# Tuning a nanobody against an MqsR family toxin

The target was an MqsR family toxin from a type II toxin-antitoxin system of Coriobacteriales, possibly a single domain of the protein. The site combined a patch of beta strands, an adjoining loop and an arginine-rich helical stretch.

Target sequence: MGRERRRPTYSLATAKALAASGEISMNRRIRTFVKNRTDWVNASDFIRKLFEAADEAHFSKSMDLDIIPGTWADVYKIPFDGETWYVKFFIEGDAVRLNVLSANWDGYIH

Starting nanobody: QVQLVESGGGLVQPGRSLRLSCAASGYTSDIFLFAWYRQAPGKQRELVASILMSGRTYYADSVKGRFTISRDNGKNTVYLQMNSLKPEDTAVYYCNVGFGDYWGQGTQVTVSS

Co-folded model of the target and the binder:
């Protein structure tokens, strides 16, 4: 059972810098969602632009990850490209890589 | 398309060792997390161990000190070395990638006298 808290674990500025530099990991489900549900061709470009649009006011929560306990992920709800996007990510180690766990429309039910 | 193939299961006596492997194919990018789960008859599936691309690991309390997870990023393969096996380790072991995106078919491990 994952714990939640109401403040970010990671600096949004750091997340934005990693996205801008292309240091992004995301799973195939995110790439598939972006390709199938938007006009974007390149999911990495989508994530970079999504994080450009992110603001601290979009922060929703931070949560402990069940699959690797002790690792927290931050959730933002970002207005972008005509939708509000639920985005969940974590940053490993010394800010080496942005790991995007979720990126889909807020409230989307699969 | 992504496929996960587990191997290495079997029937062994208590105290013996097994090494499970899970090879991921069809991925076009790095796999940032592998996990091993197990499910015994009549029980819920439980997380056994997980490993990030960075090498950071997690182990369930029940297997700490006996099991070792490792990965070969060049082969997109994760391993579970299971030492000092006990009857309570009997289960189907499943490989998982992408925080639940993909699951293998499972490999049976049976530990009995």
């Amino acid at each position: 059972m994952g714990r939640e808290r109401r403040r970010p674990t990671y600096s949004l500025a750091t997340a934005k810098a990693l996205a801008a530099s292309g240091e992004i990991s995301m799973n195939r489900r995110i790439r598939t969602f972006v390709k199938n549900r938007t006009d974007w061709v390149n999911a990495s470009d989508f994530i970079r632009k999504l994080f450009e649009a992110a603001d601290e006011a979009h922060f929703s929560k931070s949560m402990d990850l069940d699959i690797i306990p002790g690792t927290w992920a931050d959730v933002y709800k970002i207005p972008f490209d005509g939708e509000t996007w639920y985005v969940k990510f974590f940053i490993e180690g010394d800010a080496v890589r942005l790991n995007v766990l979720s990126a889909n429309w807020d409230g989307y039910i699969h | 398309q992504v496929q996960l193939v587990e191997s290495g299961g079997g029937l062994v006596q208590p105290g013996r060792s097994l090494r499970l492997s899970c090879a991921a194919s069809g991925y076009t990018s790095d796999i940032f997390l592998f996990a091993w789960y197990r499910q015994a008859p009549g029980k819920q599936r439980e997380l056994v161990a997980s490993i990030l691309m960075s090498g950071r690991t997690y182990y369930a309390d029940s297997v700490k000190g006996r099991f070792t997870i490792s990965r070969d990023n060049g082969k997109n393969t994760v391993y579970l070395q299971m030492n000092s096996l006990k009857p309570e380790d009997t289960a189907v072991y499943y490989c998982n990638v992408g925080f639940g995106d993909y699951w293998g078919q499972g490999t049976q491990v049976t530990v009995s006298s």

All structures and binding effects here were predicted from modelled interfaces, and none was measured. Residues are numbered sequentially along each chain, without an antibody numbering scheme.

At the start, the binder's CDR2 lay across the target's I68, P69, F90 and E92, while CDR3 reached target R28 and R29. Residues from all three CDRs and the framework surrounded target I67. Each step mutated the baseline, meaning the best design up to that point.

## Step 1: M53->N and G100->D

Binder M53, in CDR2, packed against target R97, while G100 in CDR3 had no lasting contact. Swapping in asparagine and aspartate gave a stronger predicted binder, which became the baseline.

N53 only grazed target S25, E92 and N99, but D100 formed a salt bridge with target R28. An acid beside the arginine-rich helix made chemical sense, although the paired mutations left the credit unassigned.

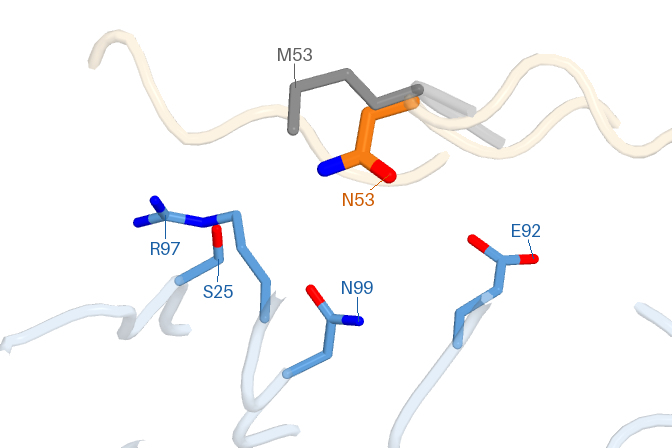
M53->N beside target S25, E92, R97 and N99, with the old side chain gray, the new one orange and target residues blue. Here and below, any dashes link polar atoms that lie close in one sampled model; the text goes by what most predictions agree on, which may be fewer bonds.

## Step 2: Y27->N

Y27, in the binder's CDR1, rested against target R28. The predicted outcome of asparagine here was essentially no change in engagement, so the baseline stayed.

N27 made no stable contact, and binder V2 also left R28. New hydrogen bonds from CDR2 to target G70 and E92 may have compensated.

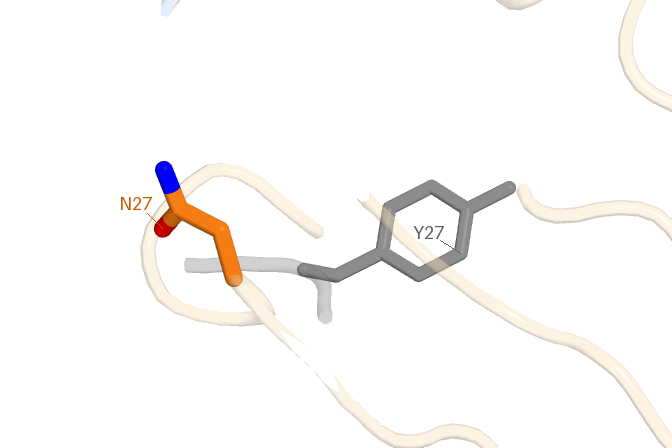
Y27->N, with the old binder laid onto the new pose and no target residue near enough to draw.

## Step 3: D101->Q

In the baseline, binder D101 of CDR3 only brushed target R29. With glutamine in its place, predicted affinity fell, and the mutation was dropped.

Q101 brushed R29 too, so the contacts did not explain the loss. The aspartate's charge probably mattered, since it could attract nearby arginines without close packing.

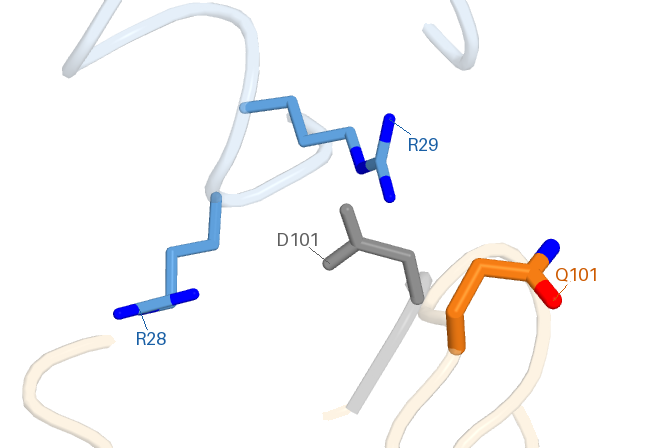
D101->Q near target R28 and R29.

## Step 4: R56->L

Binder R56, in CDR2, hydrogen-bonded to target T71 and the backbone of P69. The bottom line for leucine was poorer predicted binding, and arginine stayed.

L56 held no persistent contact, and binder F99 came off target L65. This edge of the target loop seemed to need a long hydrogen-bond donor.

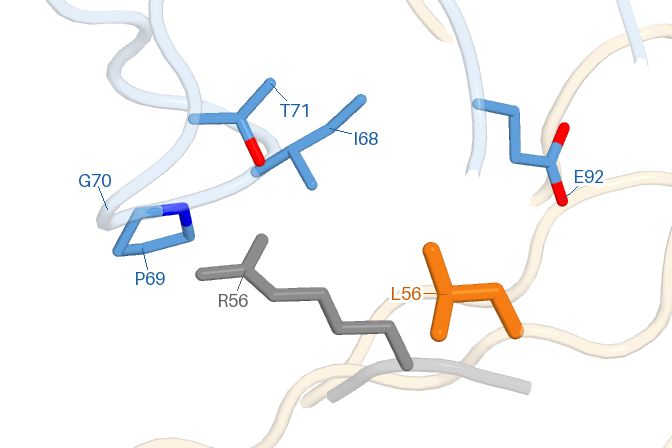
R56->L beside target I68, P69, G70, T71 and E92.

## Step 5: S54->T and G98->A

Binder S54 in CDR2 hydrogen-bonded to target E92, and G98 in CDR3 lightly touched target N27 and I67. Predicted affinity went down with this pair, and neither mutation was kept.

T54 preserved the hydrogen bond and added packing on E92, while A98 just grazed I67. Binder D100 traded its R28 salt bridge for other contacts, and F99 lost target L65 and a backbone hydrogen bond to N27. The added methyl at 98 may have disturbed CDR3, but neither mutation was tested alone.

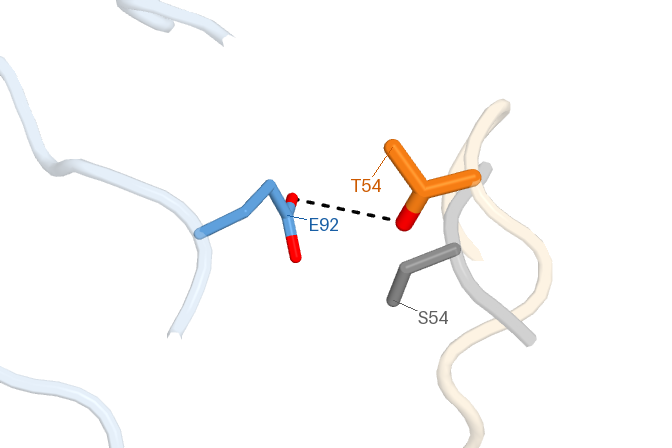
S54->T next to target E92.

## Step 6: L33->Y

L33, in the binder's CDR1, packed against target I67 and I68. Putting in tyrosine left a far weaker predicted binder, and the baseline stood.

The complex could no longer be modelled with confidence. A large ring with a polar tip was probably a poor fit against these isoleucines.

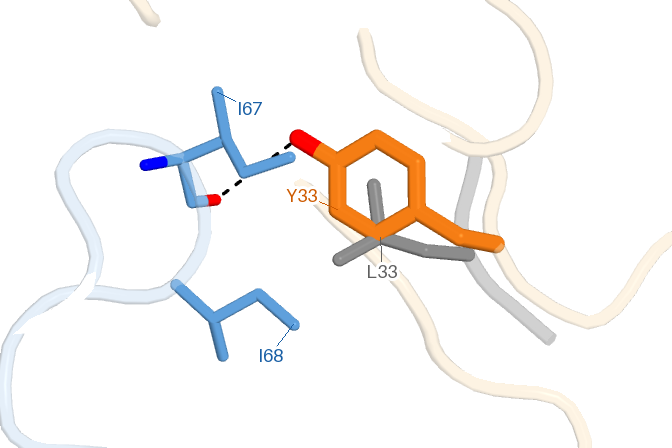
L33->Y at target I67 and I68.

## Step 7: I31->F

Binder I31, in CDR1, had no regular contact with the target. Phenylalanine brought a loss in predicted engagement and was not retained.

F31 found no partner either, while binder Y58 lost target I68 and D100 lost its salt bridge to R28. The effect looked indirect, perhaps acting through the shape of CDR1.

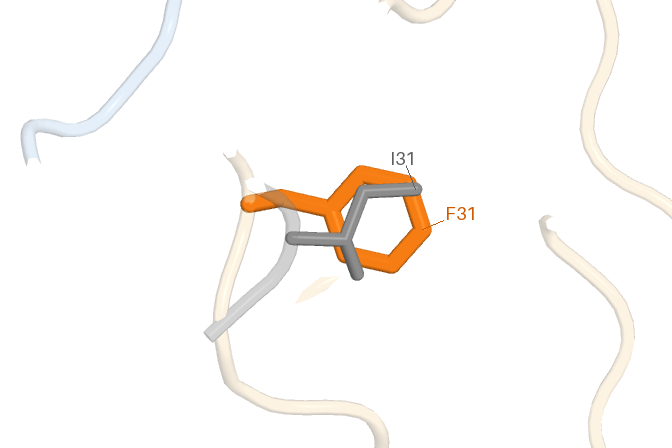
I31->F, with no target residue close enough to be shown.

## Step 8: D100->S

Binder D100 supplied the CDR3 salt bridge to target R28. When the binder carried serine instead, its expected affinity dropped steeply, so aspartate remained.

No reliable pose emerged. Serine is polar but short and neutral, which suggested that the negative charge was what suited R28.

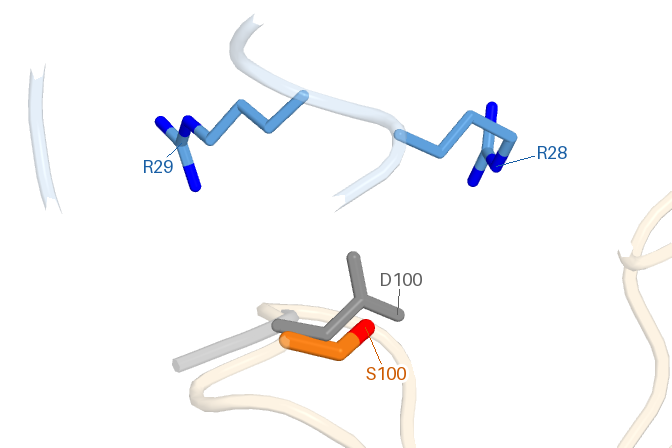
D100->S near target R28 and R29.

## Step 9: L52->Y

Binder L52, in CDR2, sat against target I68, F90 and E92. Tyrosine came out with much poorer predicted binding and was discarded.

The binder could not be placed convincingly. The space between the target's loop and strands was probably too tight for the ring.

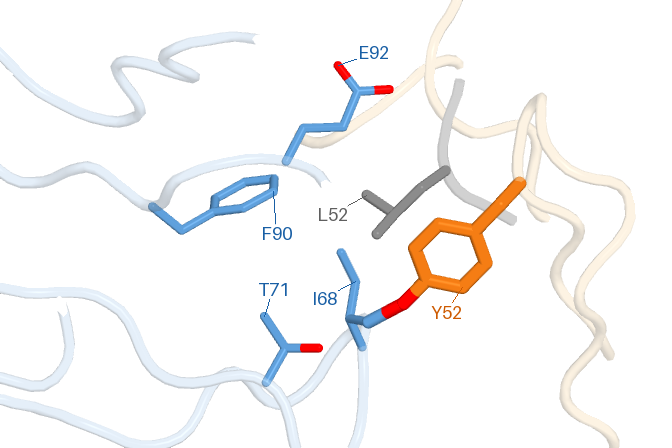
L52->Y among target I68, T71, F90 and E92.

## Step 10: Y58->V

Y58, in the binder's CDR2, covered target I68 and P69. Computed affinity was sharply down with valine, leaving the baseline unchanged.

V58 kept P69 but not I68, and binder F99 lost its backbone hydrogen bond to target N27. Valine apparently could not replace the broad face that an aromatic ring offered this loop.

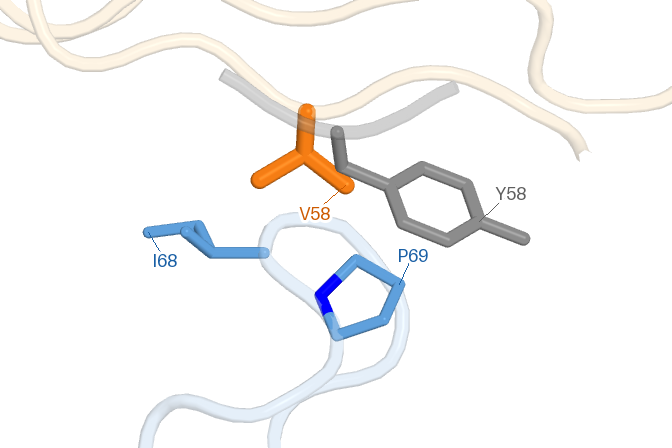
Y58->V against target I68 and P69.

## Step 11: R56->F

This mutation again removed the hydrogen bonds from binder R56 to target T71 and the P69 backbone. Swapping in phenylalanine made a much weaker predicted binder, and it was set aside.

F56 did pack, against target I68, F90 and E92, but binder F99 lost its contacts with target N27 and L65. As with leucine, a hydrophobic side chain seemed no substitute for arginine's polar interactions.

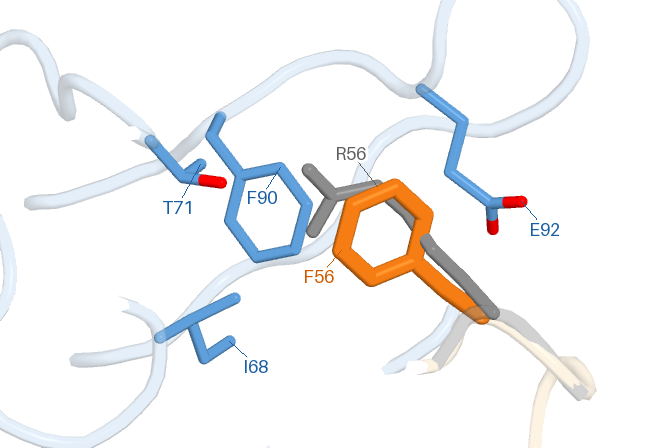
R56->F near target I68, T71, F90 and E92, with the old binder superposed on the new pose.

## Step 12: S54->F

Binder S54 hydrogen-bonded to target E92 from CDR2. With phenylalanine there, predicted engagement was about the same, and the baseline kept serine.

F54 made a backbone hydrogen bond to E92 and packed on target E92, V96 and R97. The position evidently had room, and the packing may have offset the missing hydroxyl.

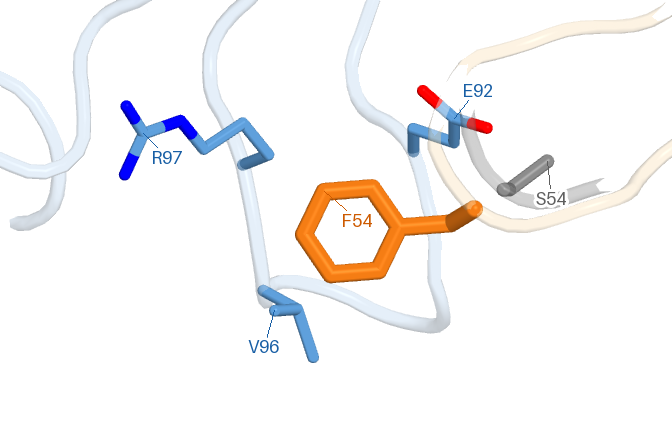
S54->F alongside target E92, V96 and R97.

## Step 13: L52->I

Binder L52 lay against target I68, F90 and E92. With its isomer isoleucine, predicted affinity rose, and this design became the baseline.

I52 itself packed only on I68, but its neighbours rearranged. Binder F32 gained target E92 while leaving M26 and L101, S50 packed on target I67, and D30 made a backbone hydrogen bond to target R97. Binder Y27 left R28. Branching closer to the backbone may have let the loops settle better in a space that had not accepted tyrosine.

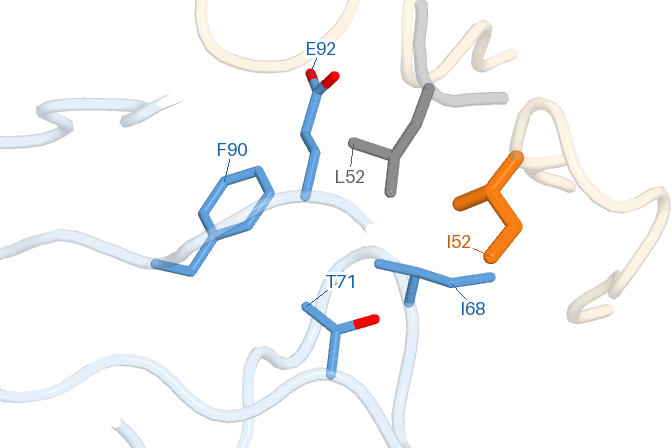
L52->I among target I68, T71, F90 and E92.

## Step 14: A35->G

The methyl group of binder A35, in CDR1, touched target I67. The upshot of glycine was far poorer predicted binding, so alanine stayed.

Modelling gave no trustworthy complex. Removing the methyl probably left a gap beside I67, and glycine may also have loosened the binder's strand.

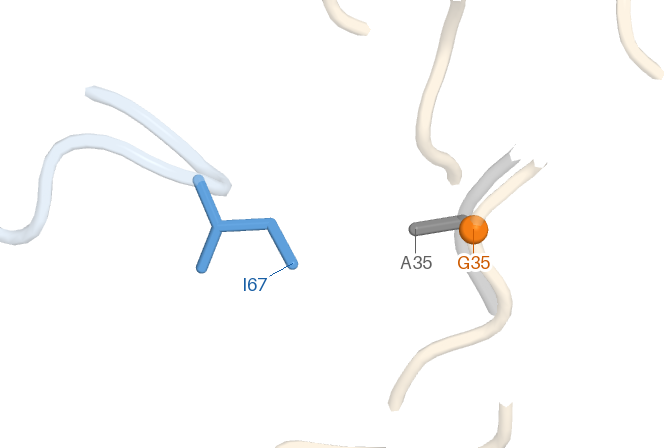
A35->G next to target I67.

## Step 15: Y102->F

Binder Y102, in CDR3, made only glancing contact with target R28. Predicted affinity was roughly flat with phenylalanine, which was not carried forward.

F102 packed against R28. The hydroxyl appeared dispensable, as either ring could lie alongside the arginine.

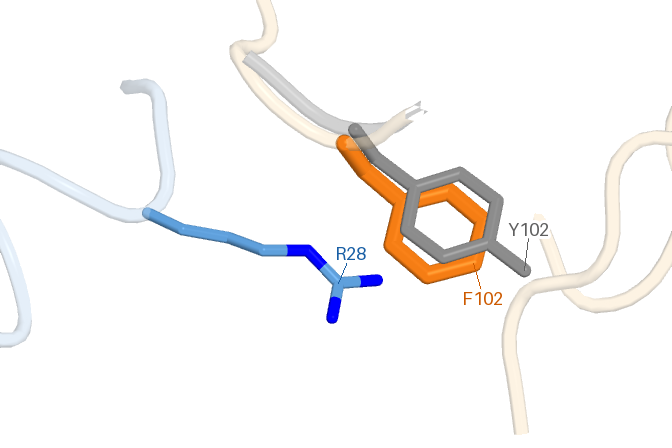
Y102->F beside target R28.

## Step 16: F32->I

Binder F32, in CDR1, now packed on target F90 and E92. Swapping in isoleucine produced a far stronger predicted binder, which took over as the baseline.

The pose shifted, and I32 nestled against target S25, M26, F90, N99 and L101. Binder S29 and D30 gained hydrogen bonds to target R31 and S25 respectively, and Y27 returned to R28. The D30 bond to R97, the S50 packing on I67 and the R56 bond to P69 were lost. The smaller, branched side chain probably let CDR1 seat more closely on the strands.

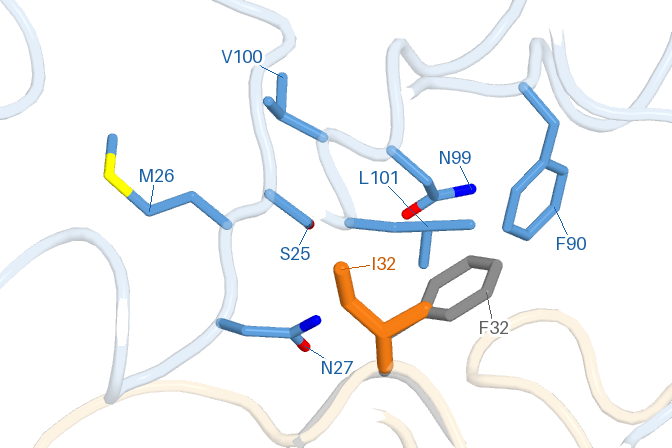
F32->I near target S25, M26, N27, F90, N99, V100 and L101, with the old binder overlaid on the new pose.

## Step 17: Y58->L

In the shifted pose, binder Y58 still covered target I68 and P69. Leucine caused a large loss of predicted engagement and was rejected.

L58 packed on I67 and P69, missing I68. Binder D100 and D101 also lost their salt bridges to target R28 and R29. Together with the valine result, this suggested that the ring helped hold the whole binder in register.

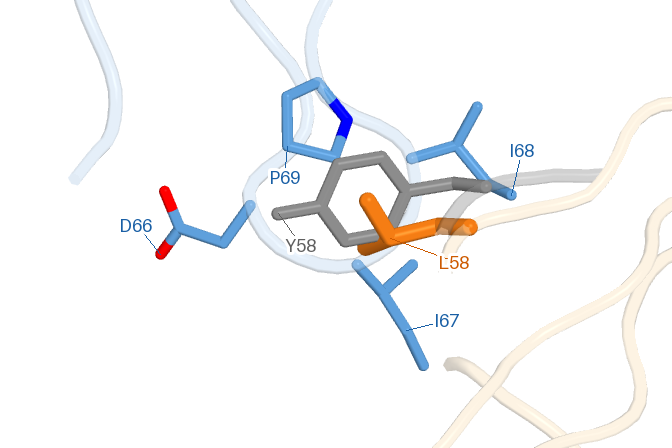
Y58->L along target D66, I67, I68 and P69.

## Step 18: S50->G

Binder S50, in CDR2, hydrogen-bonded to the backbone of target I67. With glycine, expected affinity fell a long way, and serine was retained.

G50 had no consistent contact, and a new hydrogen bond from binder N53 to target S25 did not make up for it. The serine hydroxyl probably satisfied a backbone group in otherwise hydrophobic surroundings.

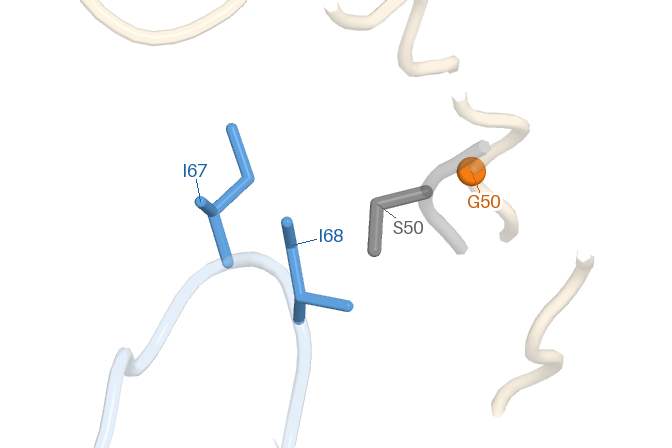
S50->G beside target I67 and I68.

## Step 19: N53->Q

Binder N53, in CDR2, by now hydrogen-bonded to target N99. Glutamine left predicted binding about where it was, so the baseline held.

Q53 lost that bond and merely skimmed target S25 and R97, suggesting that the bond contributed little.

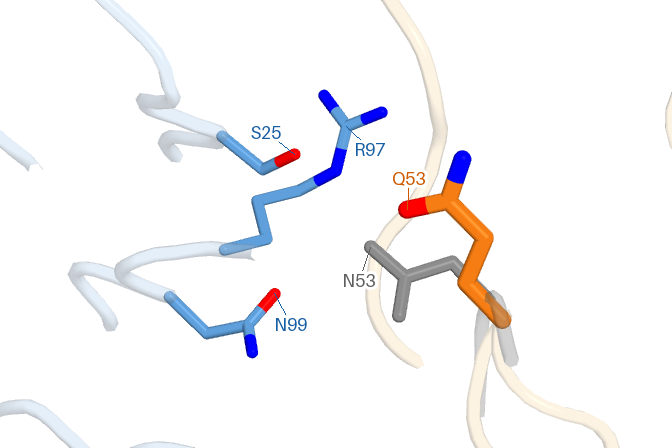
N53->Q near target S25, R97 and N99.

## The final design

The best design came from step 16 and carried F32->I, L52->I, M53->N and G100->D. Its interface was modelled confidently, and its predicted binding was far better than the starting nanobody's.

Final sequence: QVQLVESGGGLVQPGRSLRLSCAASGYTSDIILFAWYRQAPGKQRELVASIINSGRTYYADSVKGRFTISRDNGKNTVYLQMNSLKPEDTAVYYCNVGFDDYWGQGTQVTVSS

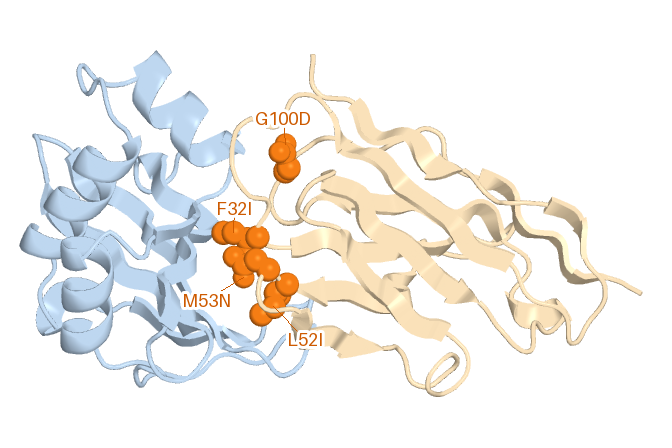
The final complex, with the target pale blue, the binder pale orange and the side chains that differ from the start as orange spheres.

## What this target wants from a binder

The predictions favored a close fit around the target's I67, I68 and P69. That meant binder L33 and A35 against the isoleucines, a hydroxyl at 50 for the loop backbone, and an aromatic ring at 58. Binder L47 and F99 also packed here but were never varied.

Against the target's strands, the models preferred isoleucine at binder positions 32 and 52. At 56 they preferred arginine, which in the final pose hydrogen-bonded to target T71 and formed a salt bridge with E92. Facing target R28 and R29, they favored aspartates at 100 and 101. Binder positions 27, 53, 54 and 102 each tolerated a substitution without predicted gain.

The predictions argued against large rings at 31, 33 and 52, glycine at 35 or 50, aliphatic replacements at 58, hydrophobic ones at 56, and neutralizing either CDR3 aspartate.